# Designing a minibinder for a bacterial DUF1285 domain-containing protein

Target sequence: MTEEQQWSFPLSEGELLPCGIVIDREGDWYYQGSRMHRADIVSHLCQHLGRDESSGLYIIQMGKQRCYLEVEDTPLVITGVLHTAEREGDKPEQLLLAIKHLETRESLDPESLWIGEQNVLYCRVMEGGIPARFLRPAYYQLAEFIQEDKEQNRFYLSLGGKRFYIGINPG

Starting binder: MSEEQFRRILRSLKKGFRKYARSGSKKYLQKVLRFILPAYIELLAHMSDEQFKRFKKKFEKLIEEAQ

The predicted pose of the binder on its target:
Amino acid sequence: MTEEQQWSFPLSEGELLPCGIVIDREGDWYYQGSRMHRADIVSHLCQHLGRDESSGLYIIQMGKQRCYLEVEDTPLVITGVLHTAEREGDKPEQLLLAIKHLETRESLDPESLWIGEQNVLYCRVMEGGIPARFLRPAYYQLAEFIQEDKEQNRFYLSLGGKRFYIGINPG
Amino acid sequence: MSEEQFRRILRSLKKGFRKYARSGSKKYLQKVLRFILPAYIELLAHMSDEQFKRFKKKFEKLIEEAQ
Repeated sequence: MTEEQQWSFPLSEGELLPCGIVIDREGDWYYQGSRMHRADIVSHLCQHLGRDESSGLYIIQMGKQRCYLEVEDTPLVITGVLHTAEREGDKPEQLLLAIKHLETRESLDPESLWIGEQNVLYCRVMEGGIPARFLRPAYYQLAEFIQEDKEQNRFYLSLGGKRFYIGINPG
Repeated sequence: MSEEQFRRILRSLKKGFRKYARSGSKKYLQKVLRFILPAYIELLAHMSDEQFKRFKKKFEKLIEEAQ
């Protein structure tokens, strides 16, 4: 076998290659069918999560290099919600999200909340580009701020003295 | 992953960059770049903690140079 045959890469030049990773409904990462147990590796890759706008696929991107992920529901999941009651200056009341595999917490955008099938809650994170599923513990923590408007037969998030009605369509 | 498999993957990446450097052909560079991230993920999935910390810095520099 010649050296050029050793460098025989498959597929046409424009095609986006798979990462070999599947993200399940609980946000666990699998490489070629095996659970990825190393939290530092998963966190490292997760920090490079993005979306390819032309294909709609979720990707890992490092510089100009990209590969696509297989995602069963959402590529990220919310594992916890922290209410910030104390503030400096005139900053509004916030709900901080703990996102699986990411160290930095992110403030919930209340207008991004929606209810999917089986009453699962979702939001958008990473500047509104990535959908995230609320896992059960985070759901119960968020539920402390959800109230029913019986006149409209709708639920809303009550935060900072405002009502944010929760729809059934991704926001 | 055995250390031998790890070295083989690294040698393959280096060969691709060397062919680019010798020929100046963007075709070789583009082929290597398309596989550089999947190859990195393959290595990450199989390397030890010590290998990860050492190799992570080298690979991030390689991606930067490939820009």

All structures and outcomes here are computed predictions, and none has been tested experimentally.

## Design 1: Glu42→Leu

Binder Glu42, in helix 2, hydrogen-bonds to and rests against target Tyr31. Does the binder hold on any differently with leucine?

Result: Not really; predicted binding matches the starting binder, which remains the current lead. Leucine still touches Tyr31, so the hydrogen bond seems dispensable.

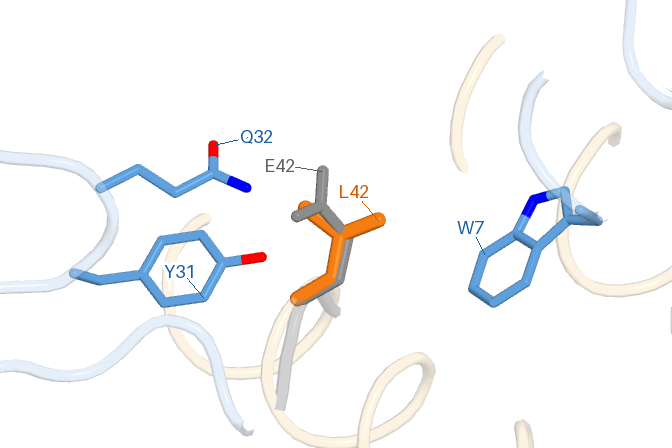
Glu42→Leu near target Tyr31, with the old side chain gray, the new one orange and target residues blue. These views use one predicted model apiece and draw its polar contacts as dashes; a bond that most other predictions lack is treated as absent in the text.

## Design 2: Glu42→Ala/Gln67→Lys

Binder Glu42 meets target Tyr31, while terminal Gln67 touches target Gly63 and Lys64, hydrogen-bonding to the latter's backbone. Would this variant be preferred over the current lead?

Result: No; neither is predicted to bind better, and the lead stays. The variant's placement is too uncertain to read contacts.

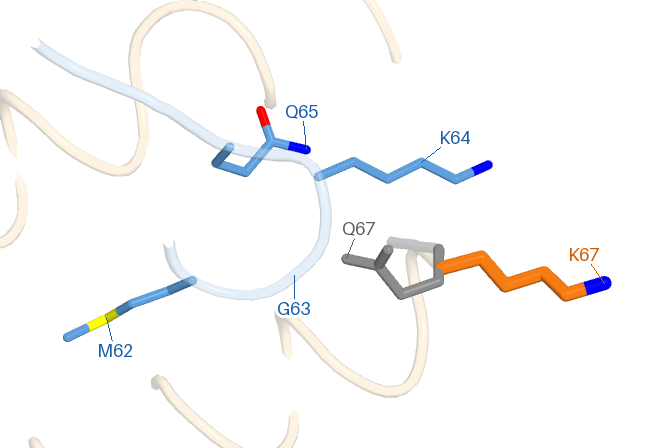
Gln67→Lys near target Gly63, Lys64 and Gln65.

## Design 3: Lys31→His/Tyr40→Glu

In binder helix 2, Lys31 touches target Phe9, and Tyr40 lies against target His44 and Met62, hydrogen-bonding to the histidine. What happens to affinity when both change?

Result: Predicted affinity falls, and the pair is dropped. No reliable pose emerges. Losing the tyrosine ring may matter, but either change could be responsible.

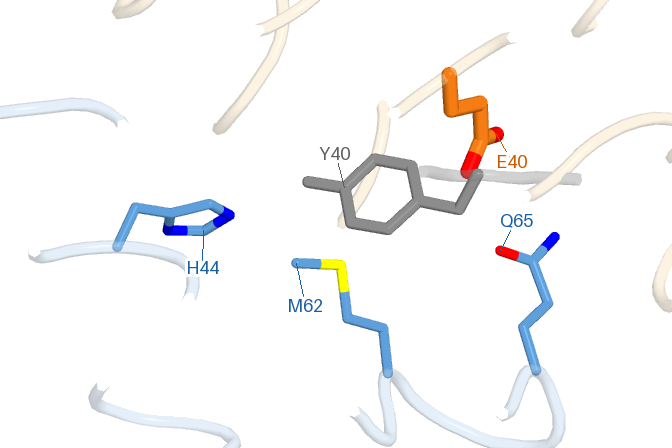
Tyr40→Glu near target His44 and Met62.

## Design 4: Gly16→Phe/Ile41→Leu

Binder Gly16, in helix 1, grazes target Trp7; binder Ile41 nestles among target Cys19, Ile21, Tyr31 and Leu45. After these changes, is binding more or less avid?

Result: Less avid, the prediction suggests, so the lead stays. The pose is uncertain; added bulk at 16 or altered branching at 41 might fit poorly.

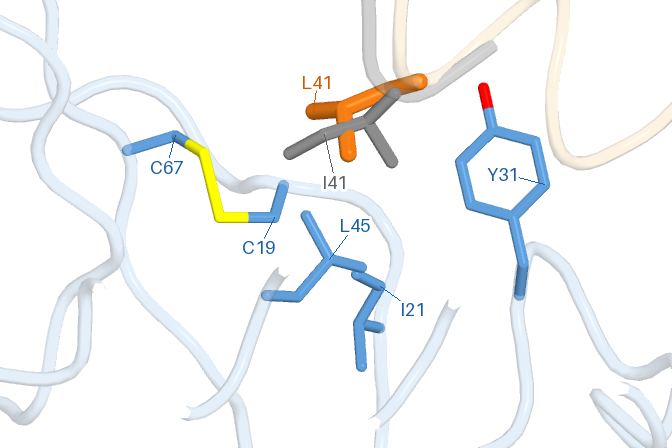
Ile41→Leu among target Cys19, Ile21, Tyr31 and Leu45.

## Design 5: Arg11→Lys

Binder Arg11, in helix 1, has no lasting target contact. Imagine lysine there: how would affinity compare?

Result: Predicted affinity is comparable, and the lead stays. Although the pose is unresolved, this fits a charge-preserving change outside the interface.

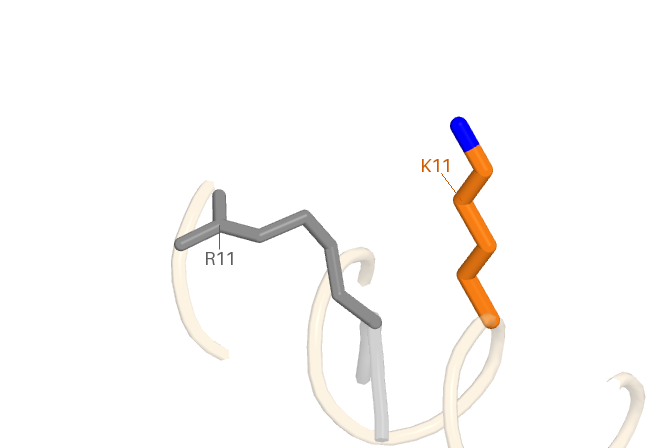
Arg11→Lys, with no target residue close enough to draw.

## Design 6: Tyr40→Phe/Ser48→Asn

Binder Tyr40 engages target His44 and Met62, while loop residue Ser48 brushes target Arg38. Would swapping both be an upgrade?

Result: No, a predicted downgrade, and it is discarded. The pose is unreliable. Phenylalanine lacks the hydroxyl that bonds to His44, a possible cause, though Asn48 may contribute.

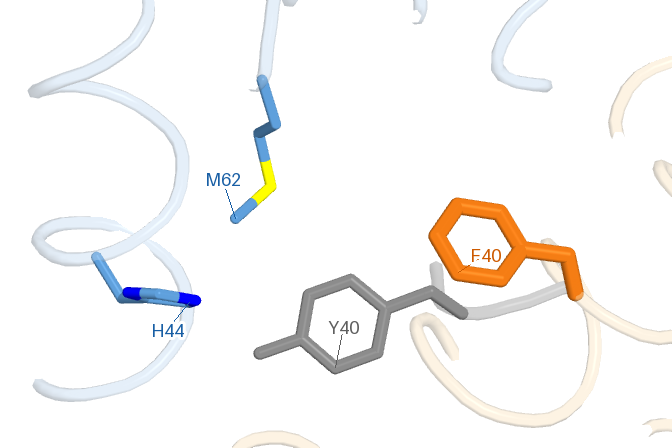
Tyr40→Phe near target His44 and Met62, with the variant overlaid on the earlier pose.

## Design 7: Leu37→Gln/Ile63→Asn

Binder Leu37 sits against target Ile60, Met62, Gln65, Arg66 and Cys67; binder Ile63, in helix 3, also touches Met62. Do polar replacements alter the binder's hold?

Result: Yes, its predicted hold weakens, so the lead stays. No dependable pose is found, but amides plausibly suit this largely nonpolar patch poorly.

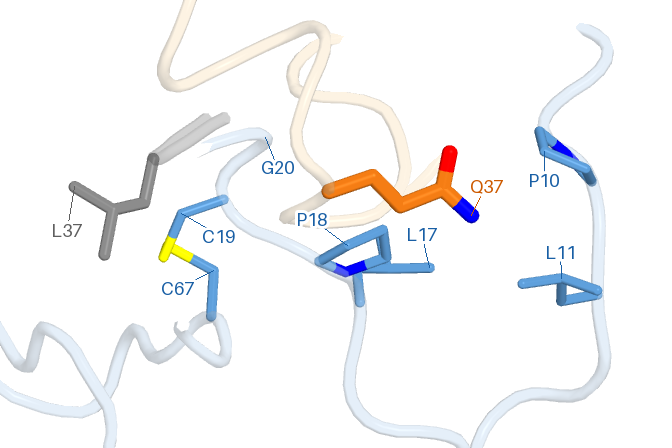
Leu37→Gln overlaid on the earlier pose, near target Leu17, Cys19 and Cys67.

## Design 8: Phe35→Lys/Ala45→Glu

In binder helix 2, Phe35 contacts target Phe9 and Leu17, and Ala45 contacts target Tyr31. Would the charged variant be preferred?

Result: No; predicted binding is similar, and the lead stays. Lys35 only skims Leu17, while Glu45 reaches target Met36 as well as Tyr31. Losses and gains may cancel.

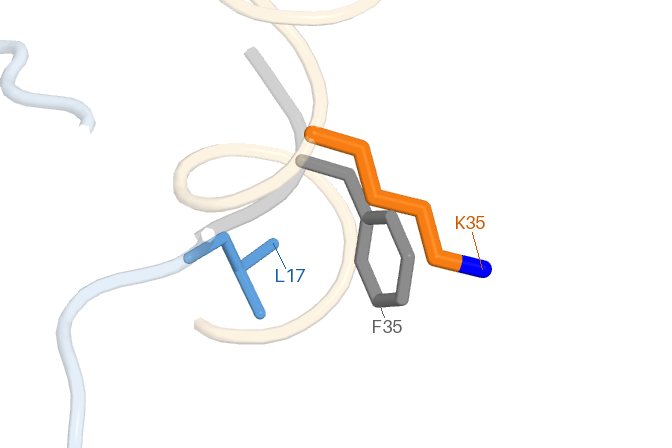
Phe35→Lys near target Leu17, with the old binder overlaid on the new pose.

## Design 9: Tyr40→Met

Binder Tyr40 offers a ring to target His44 and Met62, plus a hydrogen bond to His44. What happens to affinity with methionine?

Result: Predicted affinity falls, and tyrosine stays. The pose is uncertain, but this lone change suggests that a flexible hydrophobic chain cannot replace the ring and hydroxyl.

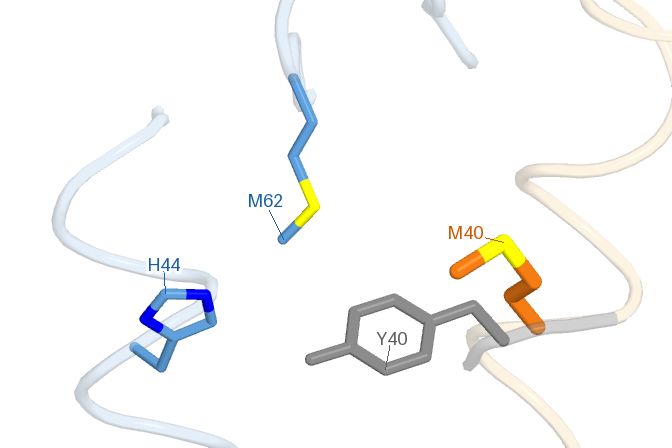
Tyr40→Met near target His44 and Met62.

## Design 10: Lys56→Arg

Binder Lys56, in helix 3, leans on target His44. With arginine, is binding more or less avid?

Result: Apparently neither; predicted binding is unchanged, as is the lead. Arginine adds a hydrogen bond to His44, perhaps worth little when water competes for both partners.

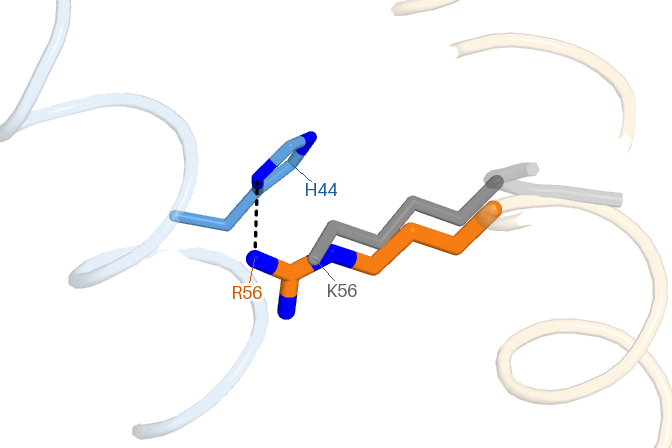
Lys56→Arg beside target His44.

## Design 11: Ala45→Met

Binder Ala45 touches only target Tyr31. Imagine methionine in its place: how would affinity compare?

Result: Predicted affinity is much higher, and this becomes the current lead. Met45 spans Tyr31 and target Met36, probably burying nonpolar surface beyond alanine's reach. Glu45 reached both too, without net benefit, but was charged and accompanied by another change. Elsewhere, binder Glu60 picks up contact with target Met62.

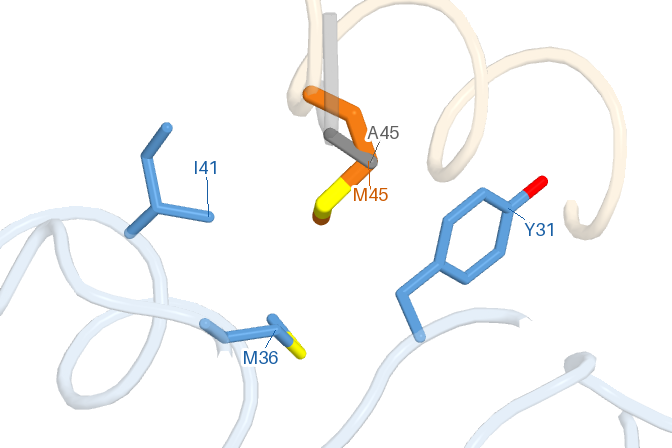
Ala45→Met near target Tyr31, Met36 and Ile41.

## Design 12: Tyr40→Phe

Binder Tyr40 still contacts target His44 and Met62. Would removing just its hydroxyl be an upgrade?

Result: No, a large predicted downgrade, so tyrosine stays. Phe40 keeps Met62 but loses both the hydrogen bond and the packing with His44. The hydroxyl appears to secure this site, consistent with every earlier replacement at 40.

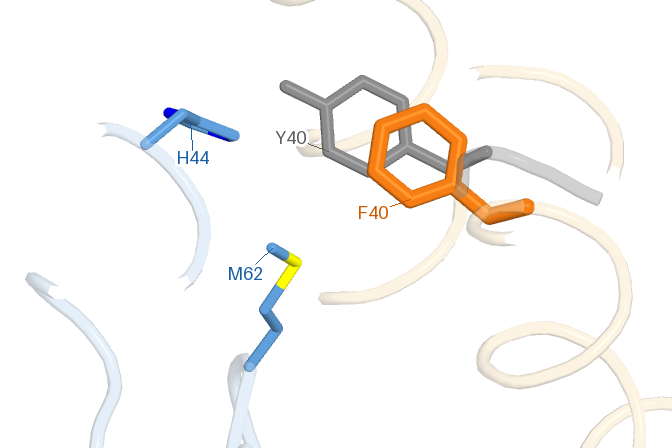
Tyr40→Phe beside target His44 and Met62.

## Design 13: Leu44→Ile/Ala66→Phe

Binder Leu44 rests on target Ile41, His44 and Leu45; binder Ala66, in helix 3, grazes target Gln65. Does changing both alter the binder's hold?

Result: Yes, it is predicted to hold better, and both changes join the lead. Ile44 keeps only target Ile41, which binder Met45 now also touches, and Phe66 makes no stable contact. These contacts do not clearly explain the gain, and neither change can be credited alone.

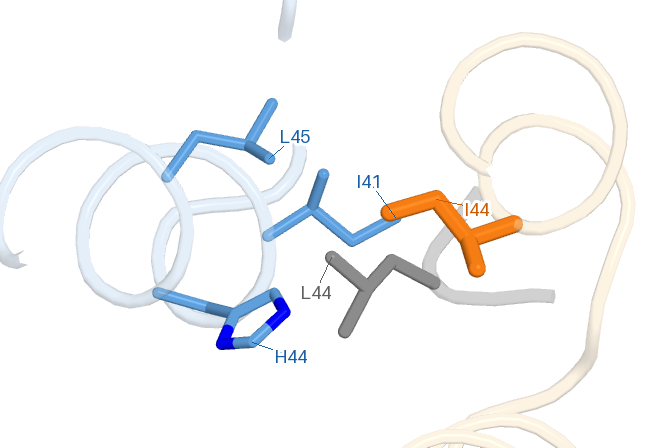
Leu44→Ile near target Ile41, His44 and Leu45.

## Design 14: Leu13→Phe/Lys19→Gly

In the current lead, neither of these helix 1 residues has a persistent target contact. Would the variant be preferred?

Result: No; the two are predicted to bind alike, and the lead stays. Neither replacement engages the target, which probably explains the tolerance.

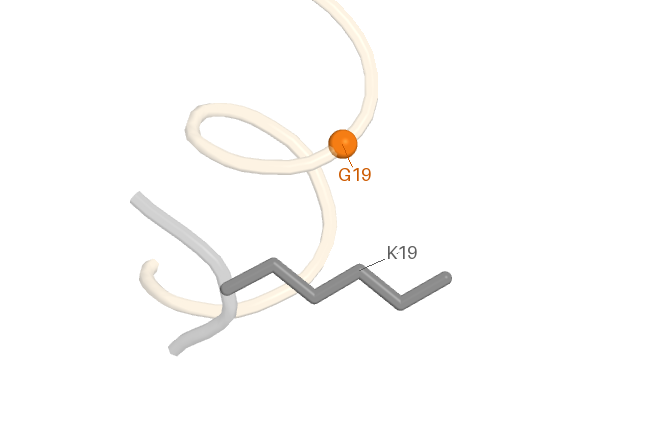
Lys19→Gly, with the old binder overlaid on the new pose and no target residue close enough to draw.

## Design 15: Leu10→Met/Glu42→Lys

Binder Leu10, in helix 1, lies off the interface, while Glu42 hydrogen-bonds to target Tyr31. What happens to affinity with these changes?

Result: Predicted affinity rises, making this the current lead. Lys42 lies against Tyr31 without the hydrogen bond, and Met10 stays off the target. The pose shifts: binder Glu60 gains contact with target Met62, while binder Ile36 and Ile63 leave target Gln65. Repositioning may help, but the responsible change is unknown.

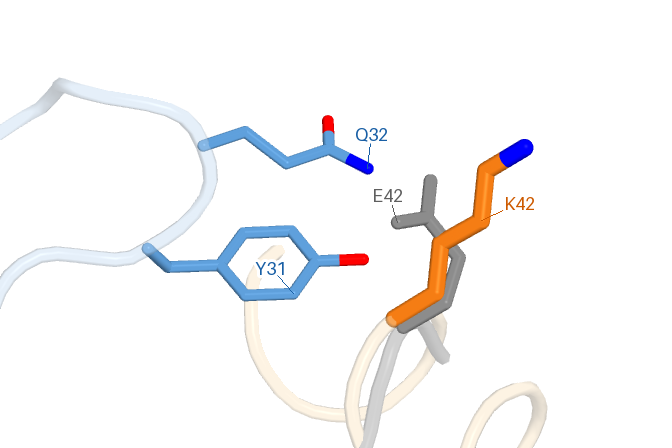
Glu42→Lys near target Tyr31 and Gln32.

## Design 16: Ile41→Val/Lys56→Ala

Binder Ile41 contacts target Cys19, Ile21, Tyr31 and Leu45, and binder Lys56 touches target His44. With both shortened, is binding more or less avid?

Result: Neither, by prediction, and the lead stays. Val41 retains Ile21 and Tyr31, while Ala56 scarcely reaches His44. Binder Ile44 now touches target Leu45, perhaps compensating.

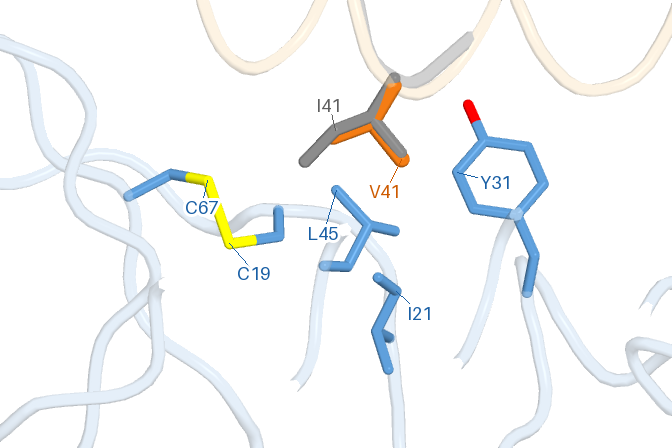
Ile41→Val among target Cys19, Ile21, Tyr31 and Leu45.

## Design 17: Phe52→Thr/Gln67→Glu

Binder Phe52, in helix 3, covers target Asp40, Ile41 and His44; binder Gln67 touches target Lys64. Imagine both replaced: how would affinity compare?

Result: Predicted affinity is much lower, and the pair is dropped. Thr52 merely brushes target Arg38, while Glu67 hydrogen-bonds to target Gln65 and the Lys64 backbone. Losing the aromatic cover is the likelier cause, though neither change is tested alone.

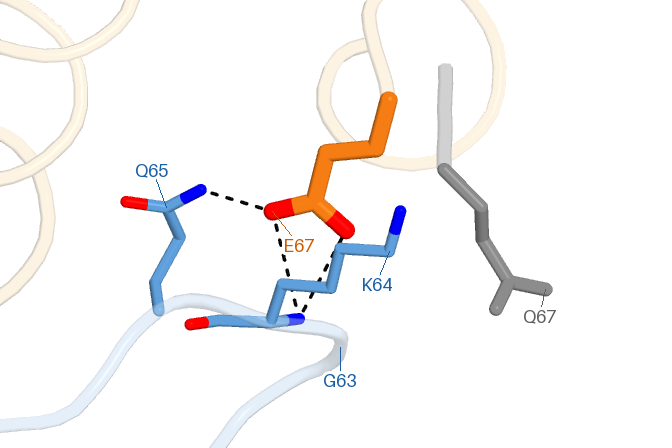
Gln67→Glu near target Gly63, Lys64 and Gln65.

## What this target wants

Design 15 is best overall, carrying Leu10→Met/Glu42→Lys/Leu44→Ile/Ala45→Met/Ala66→Phe. It has a confidently modelled interface and far better predicted binding than the start.

Final binder: MSEEQFRRIMRSLKKGFRKYARSGSKKYLQKVLRFILPAYIKLIMHMSDEQFKRFKKKFEKLIEEFQ

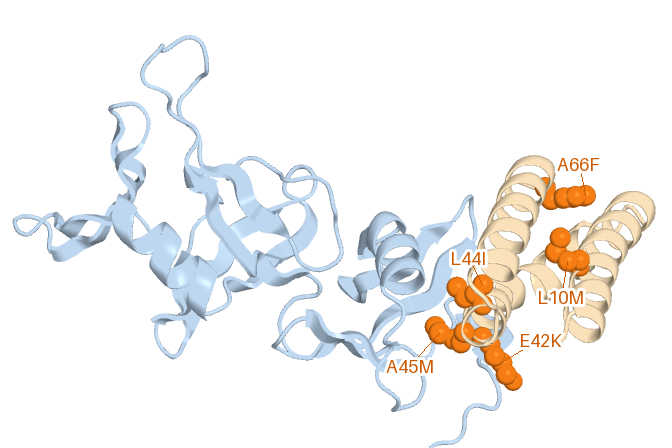
The final complex, with the target pale blue, the binder pale orange and changed side chains as orange spheres.

The predictions favor a largely hydrophobic face on binder helix 2. Single changes give the clearest support to Tyr40, hydrogen-bonded to target His44, and to long, nonpolar Met45 across target Tyr31 and Met36.

Paired changes suggest keeping Leu37 against target Ile60, Met62 and Cys67, isoleucine or valine at 41 against target Ile21 and Tyr31, and aromatic Phe52 over target Ile41 and His44. Binder Asp49 forms a modelled salt bridge with target Arg38, but is never varied.

Binder positions 42 and 56 appear tolerant, and hydrogen bonds there bring no evident benefit. The predictions argue against replacing Tyr40 and, less certainly, against polar side chains at 37 and 63 or a small one at 52.